The target is a bacterial 6-phospho-beta-glucosidase.

Target sequence: MLREHDLLPKIEPSDCQLIANGVVDLLGVNYYQPRRVKAKDIPTPQRQVKTPEDLFSFYEMPGRKVNPHRGWEIYEKGLYDILTDLKQNYGNIPCYISENGMGVEGEEQFSTPSGRVEDEYRIEFIREHLKWLHRALQEGCNCKGYHLWTFIDCWSWLNAYKNRYGLVRLNIADQSRVIKKSGYWFADVARQNGFN

Starting minibinder sequence: DLTISIIKINGKETLVIVIPYRYINDDGDTLDVTYILPINRQKDGSLRILMLKFMRYKSKDGDDDDDGRFVFVDNIDVV

The predicted pose of the binder on its target:
């Protein structure tokens, strides 16, 4: 586990310049949900700011589409919004979608008796994001690829295996692996370079 | 400590918030995380903030600044 020993790392001027000059070789885009924010009522003291989340209060947009199994907003156009912003305001820097996916609590409730998870919700999530990615590509956005988070269910420090993201279910007790419905669907998407 | 500055990005003066933070593990390895948050006004008058996350990992035994820079982008929509 990392410990907090130095709160003032060396700021490298070249980091800002990489973005300003458009010379980053490859920009990874991690997108799961929109982060909607408003000003804090009580500002975090400046020396206590460690992450951007310390600067803002989160805002829950009325009428938002919500993943009922995690509570996160679903806003598929957000991927397009990021890519078009990169094109318009950041010199269309080459990028790659490095993470996109849907975490689900209690996913075992959607298993068939054979153990296959019928995760139509994940298929819909991915399909709709890929539609917006395709539109961004048609408009000249410089995205080189897409990497779904993730192939197999994985452990996280905050949530252990509580939130399942995988195309393949991991049974923690015996380490067996079962391809979810989304796994078969995504394999077809990758093979065809598309979907119907 | 965070900094706020105006820099030119793609020919446009852009307000940028920079949040640096360093983690050091029990073995003396460092992970430098720099959040760079450029802010752009959209055509509808709203503000969008990109969250750029620059990460640099450095082993205590290495002098290896080529541990790589990883840049990740997420968006922040100001309501």

All structures and changes in binding described here come from computation, not from experiment.

## Candidate 1

Thr3Asn + Asn25Tyr is predicted to leave affinity for the target about as is. In the binder's first strand, Asn3 rests against target Ile11, which the threonine only grazes. In the second strand, Tyr25 gives up the asparagine's contact with target Leu2, and binder Leu2 also loses target Val49. These contacts may be minor, or the gain may offset the losses. The starting design remains the running best.

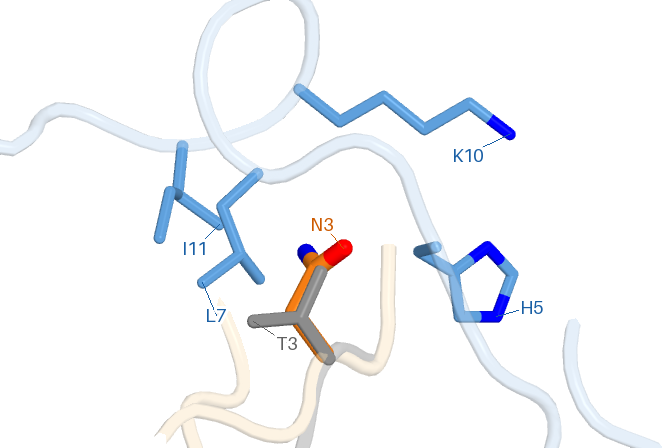
Thr3Asn near target Lys10 and Ile11, with the old side chain in gray, the new one in orange and target residues in blue. Dashes in these pictures mark polar contacts in a single prediction; the discussion ignores those that don't recur across predictions.

## Candidate 2

The call for Ile7Lys + Lys43Leu is that predicted binding is about flat. Binder Ile7 sits against Cys16 on a target helix, and lysine hardly reaches it. Loop residue 43 goes from brushing target Gln88 to having no lasting contact. The binder shifts and its Asn10 picks up target Asn89, which may compensate. Neither mutation is kept.

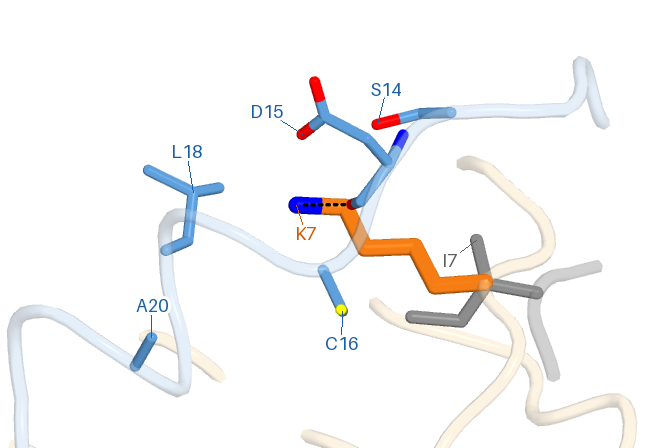
Ile7Lys beside target Asp15, Cys16 and Ala20.

## Candidate 3

Leu2Val + Arg22His + Pro38Arg + Arg48His sends predicted affinity sharply down. In the running best, binder Leu2 touches target Val49 and Leu55, Arg22 touches target Pro9, Pro38 lies against target Tyr90, and Arg48 forms a salt bridge with target Asp81. The variant cannot be placed reliably on the target, so the damage cannot be traced to any one mutation. All are dropped.

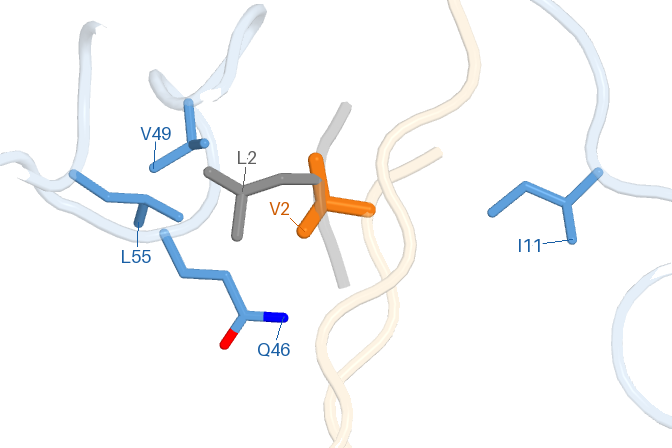
Leu2Val with target Gln46, Val49 and Leu55.

## Candidate 4

Ile7Trp + Tyr21His improves predicted affinity for the target. Where the isoleucine meets target Cys16, the broad ring of Trp7 also reaches target Ile19, plausibly burying more nonpolar surface. His21, in the second strand, keeps the tyrosine's contact with target Lys50 but not with Glu4, and binder Arg48 packs less against target Asp81. The contacts point toward tryptophan, though the mutations are not tested apart. The pair is carried forward in the new running best.

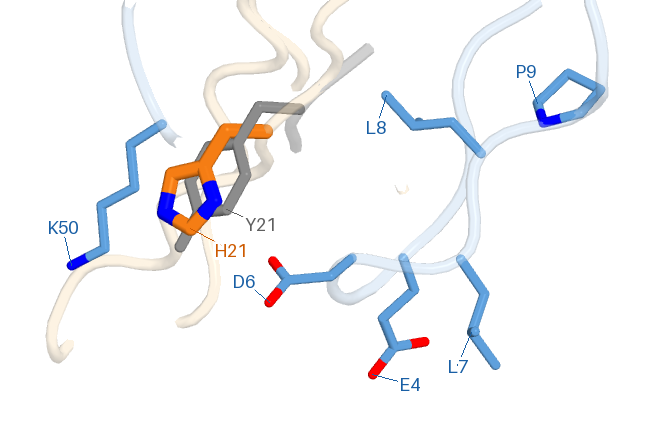
Tyr21His with target Glu4, Pro9 and Lys50.

## Candidate 5

For Ile49Ala + Val79Glu, the predicted call on binding is roughly flat. Shortening residue 49 in the binder's fourth strand removes its contact with target Phe56. At the binder's C-terminus, Glu79 keeps both the contact with target Tyr59 and the backbone hydrogen bond to target Val37, a bond that needs no particular side chain. The running best is unchanged.

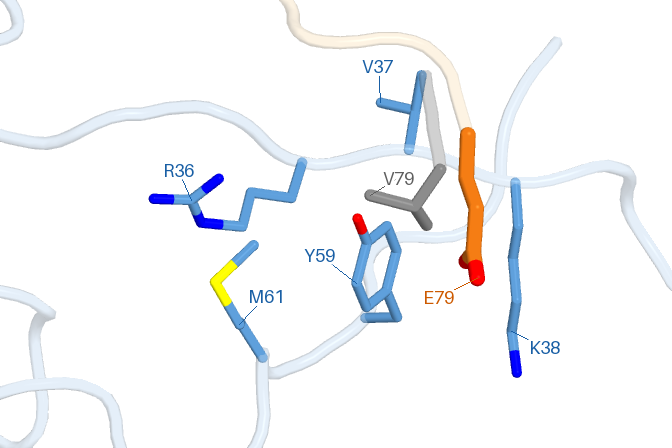
Val79Glu beside target Val37, Lys38 and Tyr59.

## Candidate 6

With Leu37Glu + Val73Ile, predicted affinity is down. Binder Leu37, in the third strand, covers target Pro52, whereas the charged glutamate finds no stable partner. Ile73 preserves the fifth strand's backbone bonds to target Gly28 and Asn30 and extends its packing to target Leu86. The binder moves, its Leu2 changes partners, and its Ile19 loses target Val49 and Lys50. Putting a charge by the nonpolar proline seems the likelier cost. Both mutations are discarded.

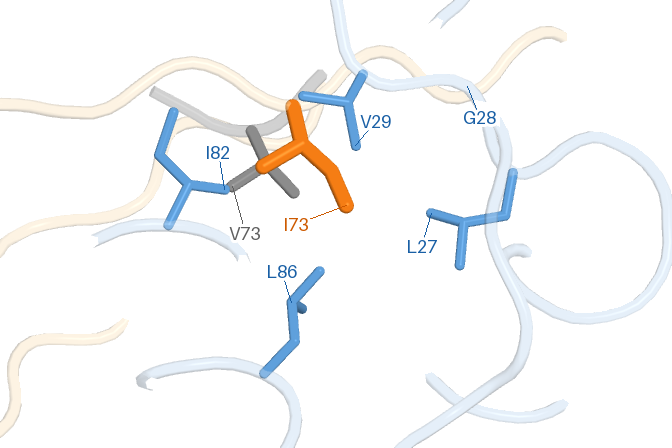
Val73Ile among target Leu27, Val29, Ile82 and Leu86.

## Candidate 7

Asp32Pro + Leu50Glu is predicted to weaken affinity greatly, and no dependable binding pose emerges. Binder Leu50, in the fourth strand, normally lies against target Tyr90. Glutamate there would bring a negative charge close to target Asp85 and Leu86, a poor match for either. Binder Asp32 has no regular target contact, but proline could disrupt its strand, so either mutation may be responsible. Neither is kept.

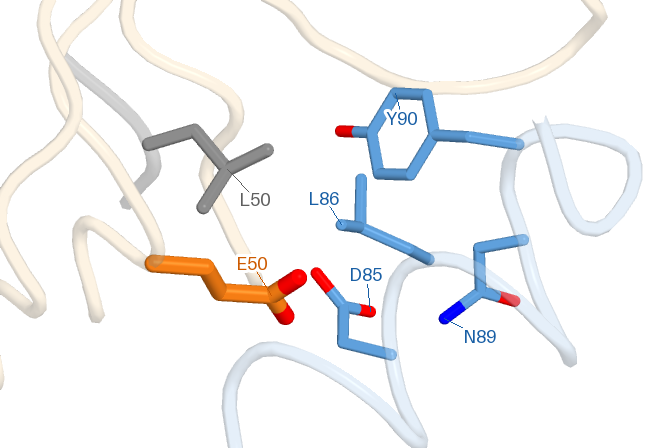
Leu50Glu with target Asp85, Leu86 and Tyr90.

## Candidate 8

Here the call is for Val33Ala + Arg48Ile, and predicted binding is far down. Isoleucine cannot replace binder Arg48's salt bridge to target Asp81 and only skims target Asp85. The binder repositions, gaining a backbone bond from its Asn75 to target Arg35 while its His21 loses target Lys50. A short nonpolar group may suit this acidic helix face poorly. Binder residue 33 stays off the target in both forms, though alanine could weaken the fold. The running best stands.

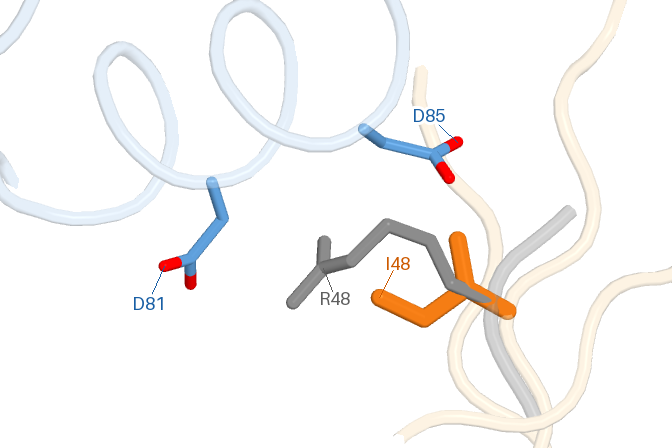
Arg48Ile facing target Asp81 and Asp85.

## Candidate 9

Asn40Gln + Asn75Gln lowers predicted affinity. Each mutation lengthens an amide side chain by one carbon. Binder Gln40 retains the hydrogen bond to target Tyr90 and touches Asn89, while binder Gln75 still meets target Ile82. The pose changes, however: binder Phe54 gains target Val23, but binder Phe72 and Val73 lose packing on target Asn30 and Val29. A looser fit along that target strand may explain the decline. The pair is dropped.

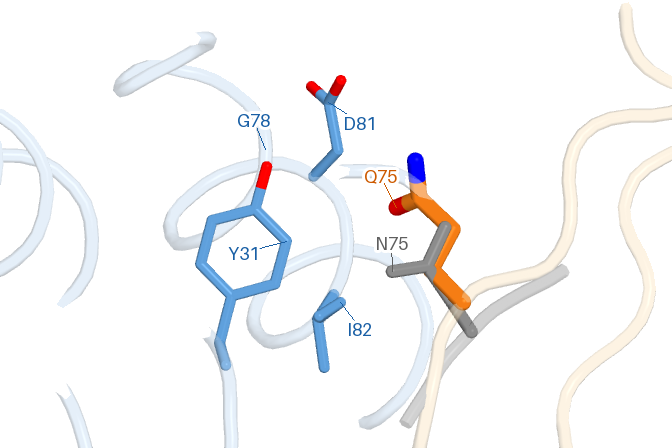
Asn75Gln near target Tyr31, Asp81 and Ile82.

## Candidate 10

Val71Pro + Asn75Gln leaves predicted affinity much as it is. In the loop before the binder's fifth strand, Pro71 keeps valine's contact with target Leu27 and its backbone bond to Gly28. Gln75 stays on target Ile82 and adds a backbone bond to target Arg35, while a shift in pose takes binder Leu2 off target Leu55. Gln75 thus appears tolerable, at least alongside Pro71. Neither is adopted here.

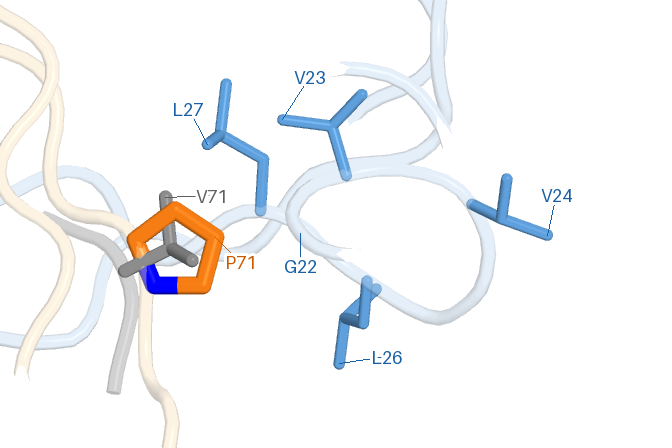
Val71Pro beside target Val24, Leu26 and Leu27.

## Candidate 11

The predicted binding call for Tyr35His + Phe72Lys is about level. The smaller ring of binder His35 still covers target Pro52 but no longer Thr51. Binder Phe72 lies on target Asn30, whereas lysine makes only glancing contact with target Gly28, Asn30, Ser98 and Glu99. Neither original ring seems indispensable. The running best stays the same.

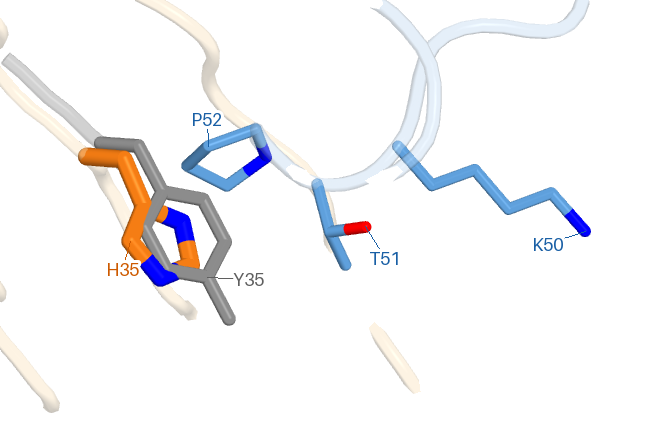
Tyr35His with target Lys50, Thr51 and Pro52.

## Candidate 12

Leu50His + Asp74Pro brings a large fall in predicted affinity. Binder His50 gains hydrogen bonds to target Asp85 and Tyr90. Pro74 touches target Tyr31 and Arg35 but forfeits aspartate's salt bridge to Arg35. Binder Arg48 also loses its bridge to target Asp81, and binder Phe72 swaps target Asn30 for Leu27, Ile82 and Leu86. Proline may distort the fifth strand, or a polar ring may be costly to bury at position 50. Both are rejected.

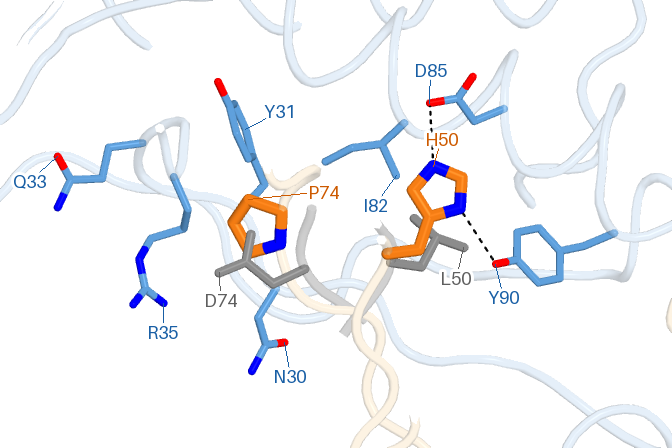
Asp74Pro and Leu50His with target Tyr31, Arg35, Asp85 and Tyr90.

## Candidate 13

Arg22Val + Tyr35Phe + Leu37Phe + Val73Phe is expected to weaken affinity severely, with no trustworthy pose to inspect. In the running best, binder Arg22 has no persistent contact, Tyr35 and Leu37 share target Pro52, and Val73 fits against target Leu27 and Val29. Phenylalanine at 37 or 73 may crowd these sites, but the cause remains unresolved. None of the mutations goes forward.

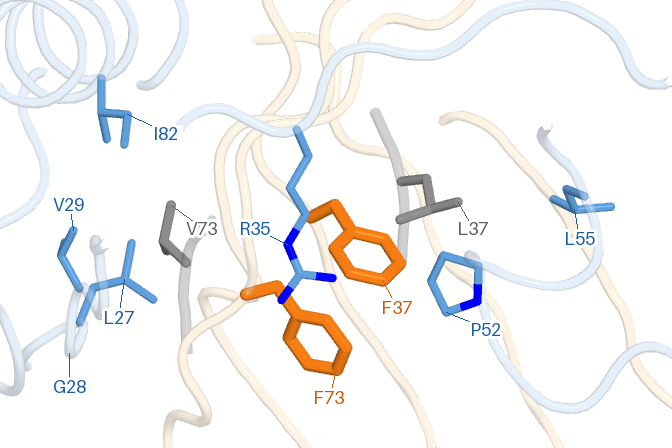
Val73Phe and Leu37Phe, overlaid on the earlier design's pose, with target Leu27, Val29, Pro52 and Leu55.

## Candidate 14

On His21Asn + Ile24Leu + Leu52Lys + Ile76Val, the call is that predicted binding is steeply down. Beforehand, binder His21 touches target Lys50, Leu52 meets target Ile19, and Ile76 lies on target Arg35 and Val37, while Ile24 has no regular partner. The variant's placement is too uncertain to read. Lysine at a nonpolar contact is the most drastic chemical change, but it is only a suspect. The set is discarded.

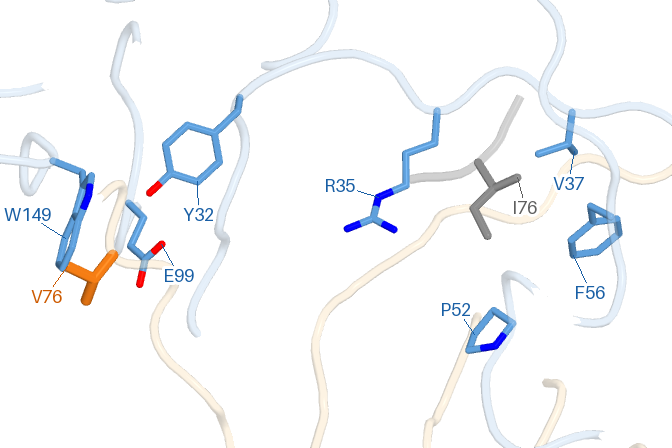
Ile76Val, superimposed on the earlier design's pose, with target Arg35, Val37 and Pro52.

## Candidate 15

With Val71Pro + Asp77Tyr, predicted affinity is up. Binder Asp77, in the fifth strand, forms a salt bridge with target Arg36. Tyrosine gives that up but keeps the backbone bonds to target Arg35 and Val37, packs against target Pro34, Arg36, Tyr75 and Asp81, and hydrogen-bonds to Asp81. Binder Arg48 meanwhile loses its own bridge to Asp81. Pro71 adds target Val24, and binder Leu50 gains target Leu86.

Since Pro71 brings no net gain in candidate 10, the tyrosine's wider reach is the likelier benefit, although it is not isolated. Both mutations join the running best.

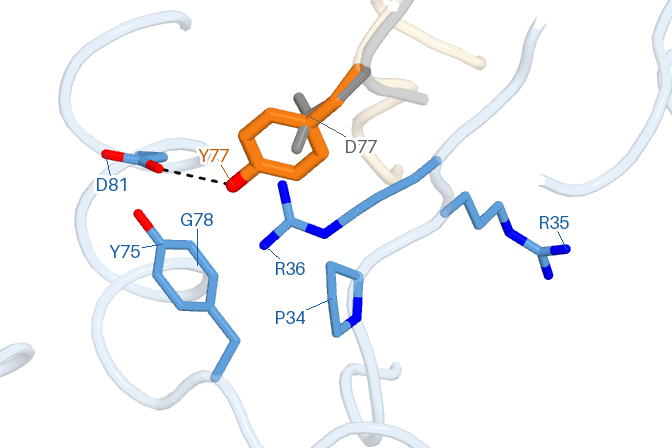
Asp77Tyr among target Pro34, Arg36, Tyr75 and Asp81.

## Candidate 16

Leu50Met + Phe70Pro + Phe72Lys + Asn75Met strengthens predicted affinity for the target. Binder Met50 keeps leucine's contacts with target Leu86 and Tyr90 and adds Ile82 and Asp85. Met75 spreads from target Ile82 to Asp81 and Asp85, so both flexible, uncharged side chains lie along the same target helix.

Binder Pro70 adds target Leu27 to phenylalanine's contact with Leu26, and Lys72 keeps target Gly28 and Asn30 while hydrogen-bonding to Ser98. Binder Arg48 regains its bridge to target Asp81, albeit near the like-charged Lys77, and a few contacts elsewhere are traded. Fuller coverage of the helix is a plausible reason for the gain, but the credit belongs to the set, which becomes part of the running best.

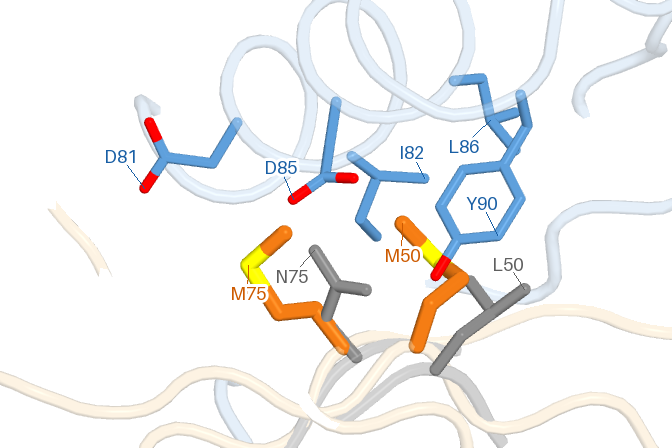
Leu50Met and Asn75Met with target Asp81, Ile82, Asp85, Leu86 and Tyr90.

## Candidate 17

The call on Arg48Tyr + Asp74Glu is that predicted binding is essentially flat. Binder Tyr48 exchanges the bridge to target Asp81, and the likely repulsion from target Lys77, for hydrogen bonds to target Asp85 and Asn89. Glu74 preserves the salt bridge to target Arg35. Position 48 therefore seems able to do without a charge when it has other polar partners. The running best is retained.

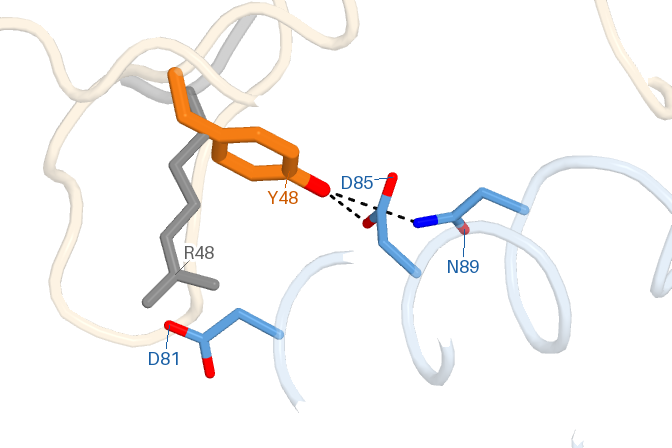
Arg48Tyr facing target Asp81, Asp85 and Asn89.

## Candidate 18

For Lys8His + Ile76Val, predicted affinity is about unchanged. Binder residue 8 has no lasting target contact in either form, and Val76 meets target Arg35 and Val37 just as isoleucine does. Elsewhere, binder Ile36 loses target Ile19. This tolerance suggests that Ile76Val is not the main problem in candidate 14. Neither mutation is kept.

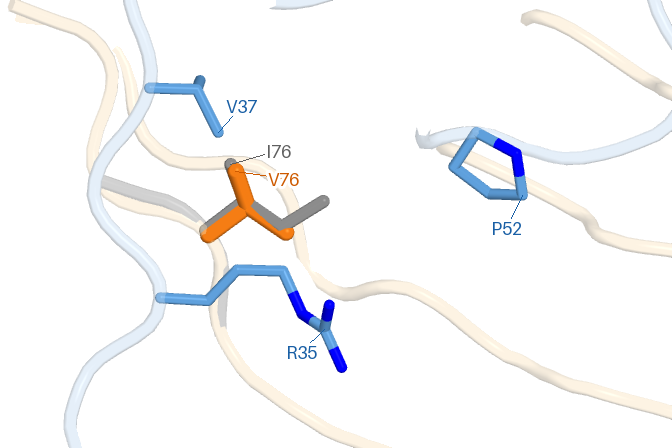
Ile76Val beside target Arg35, Val37 and Pro52.

## Overall best design

Candidate 16 is the best overall, with a confidently modelled interface and predicted binding far better than the starting design's. It carries Ile7Trp + Tyr21His + Leu50Met + Phe70Pro + Val71Pro + Phe72Lys + Asn75Met + Asp77Tyr.

Final sequence: DLTISIWKINGKETLVIVIPHRYINDDGDTLDVTYILPINRQKDGSLRIMMLKFMRYKSKDGDDDDDGRPPKVDMIYVV

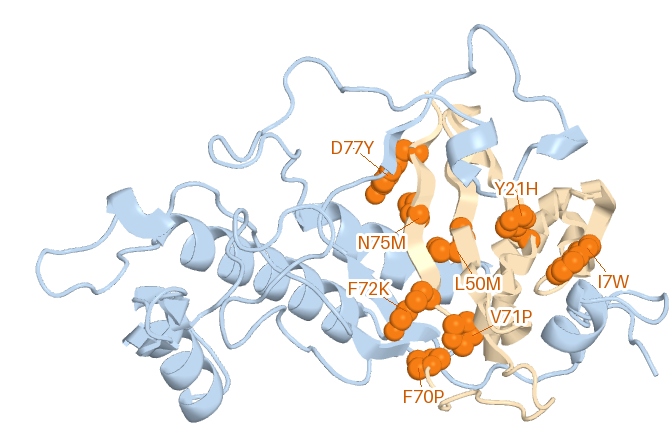
The final complex, with the target in pale blue, the binder in pale orange and side chains that differ from the start as orange spheres.

## What the target wants

The predictions favor a binder whose residues 71 to 79 make backbone hydrogen bonds to target Gly28, Arg35 and Val37. Along this stretch they favor valine at 73 against target Leu27, an acid at 74 for target Arg35, a branched nonpolar residue at 76, and tyrosine at 77 reaching target Tyr75 and Asp81. Prolines fit the loop positions 70 and 71, and lysine at 72 can reach target Ser98.

On the target surface from Asp81 to Tyr90, the models favor methionines at binder positions 50 and 75, with a long, hydrogen-bonding arginine or tyrosine at 48. They also favor tryptophan at binder position 7 by target Cys16, and nonpolar cover for target Pro52 from binder positions 19, 35, 37 and 51.

The changes to avoid, going by the designs predicted to bind worse, are charged or polar residues at binder positions 37, 50 and 52, isoleucine at 48, phenylalanine at 37 or 73, and proline within the strands at 32 or 74. Each appears only alongside other mutations, so these cautions are inferences.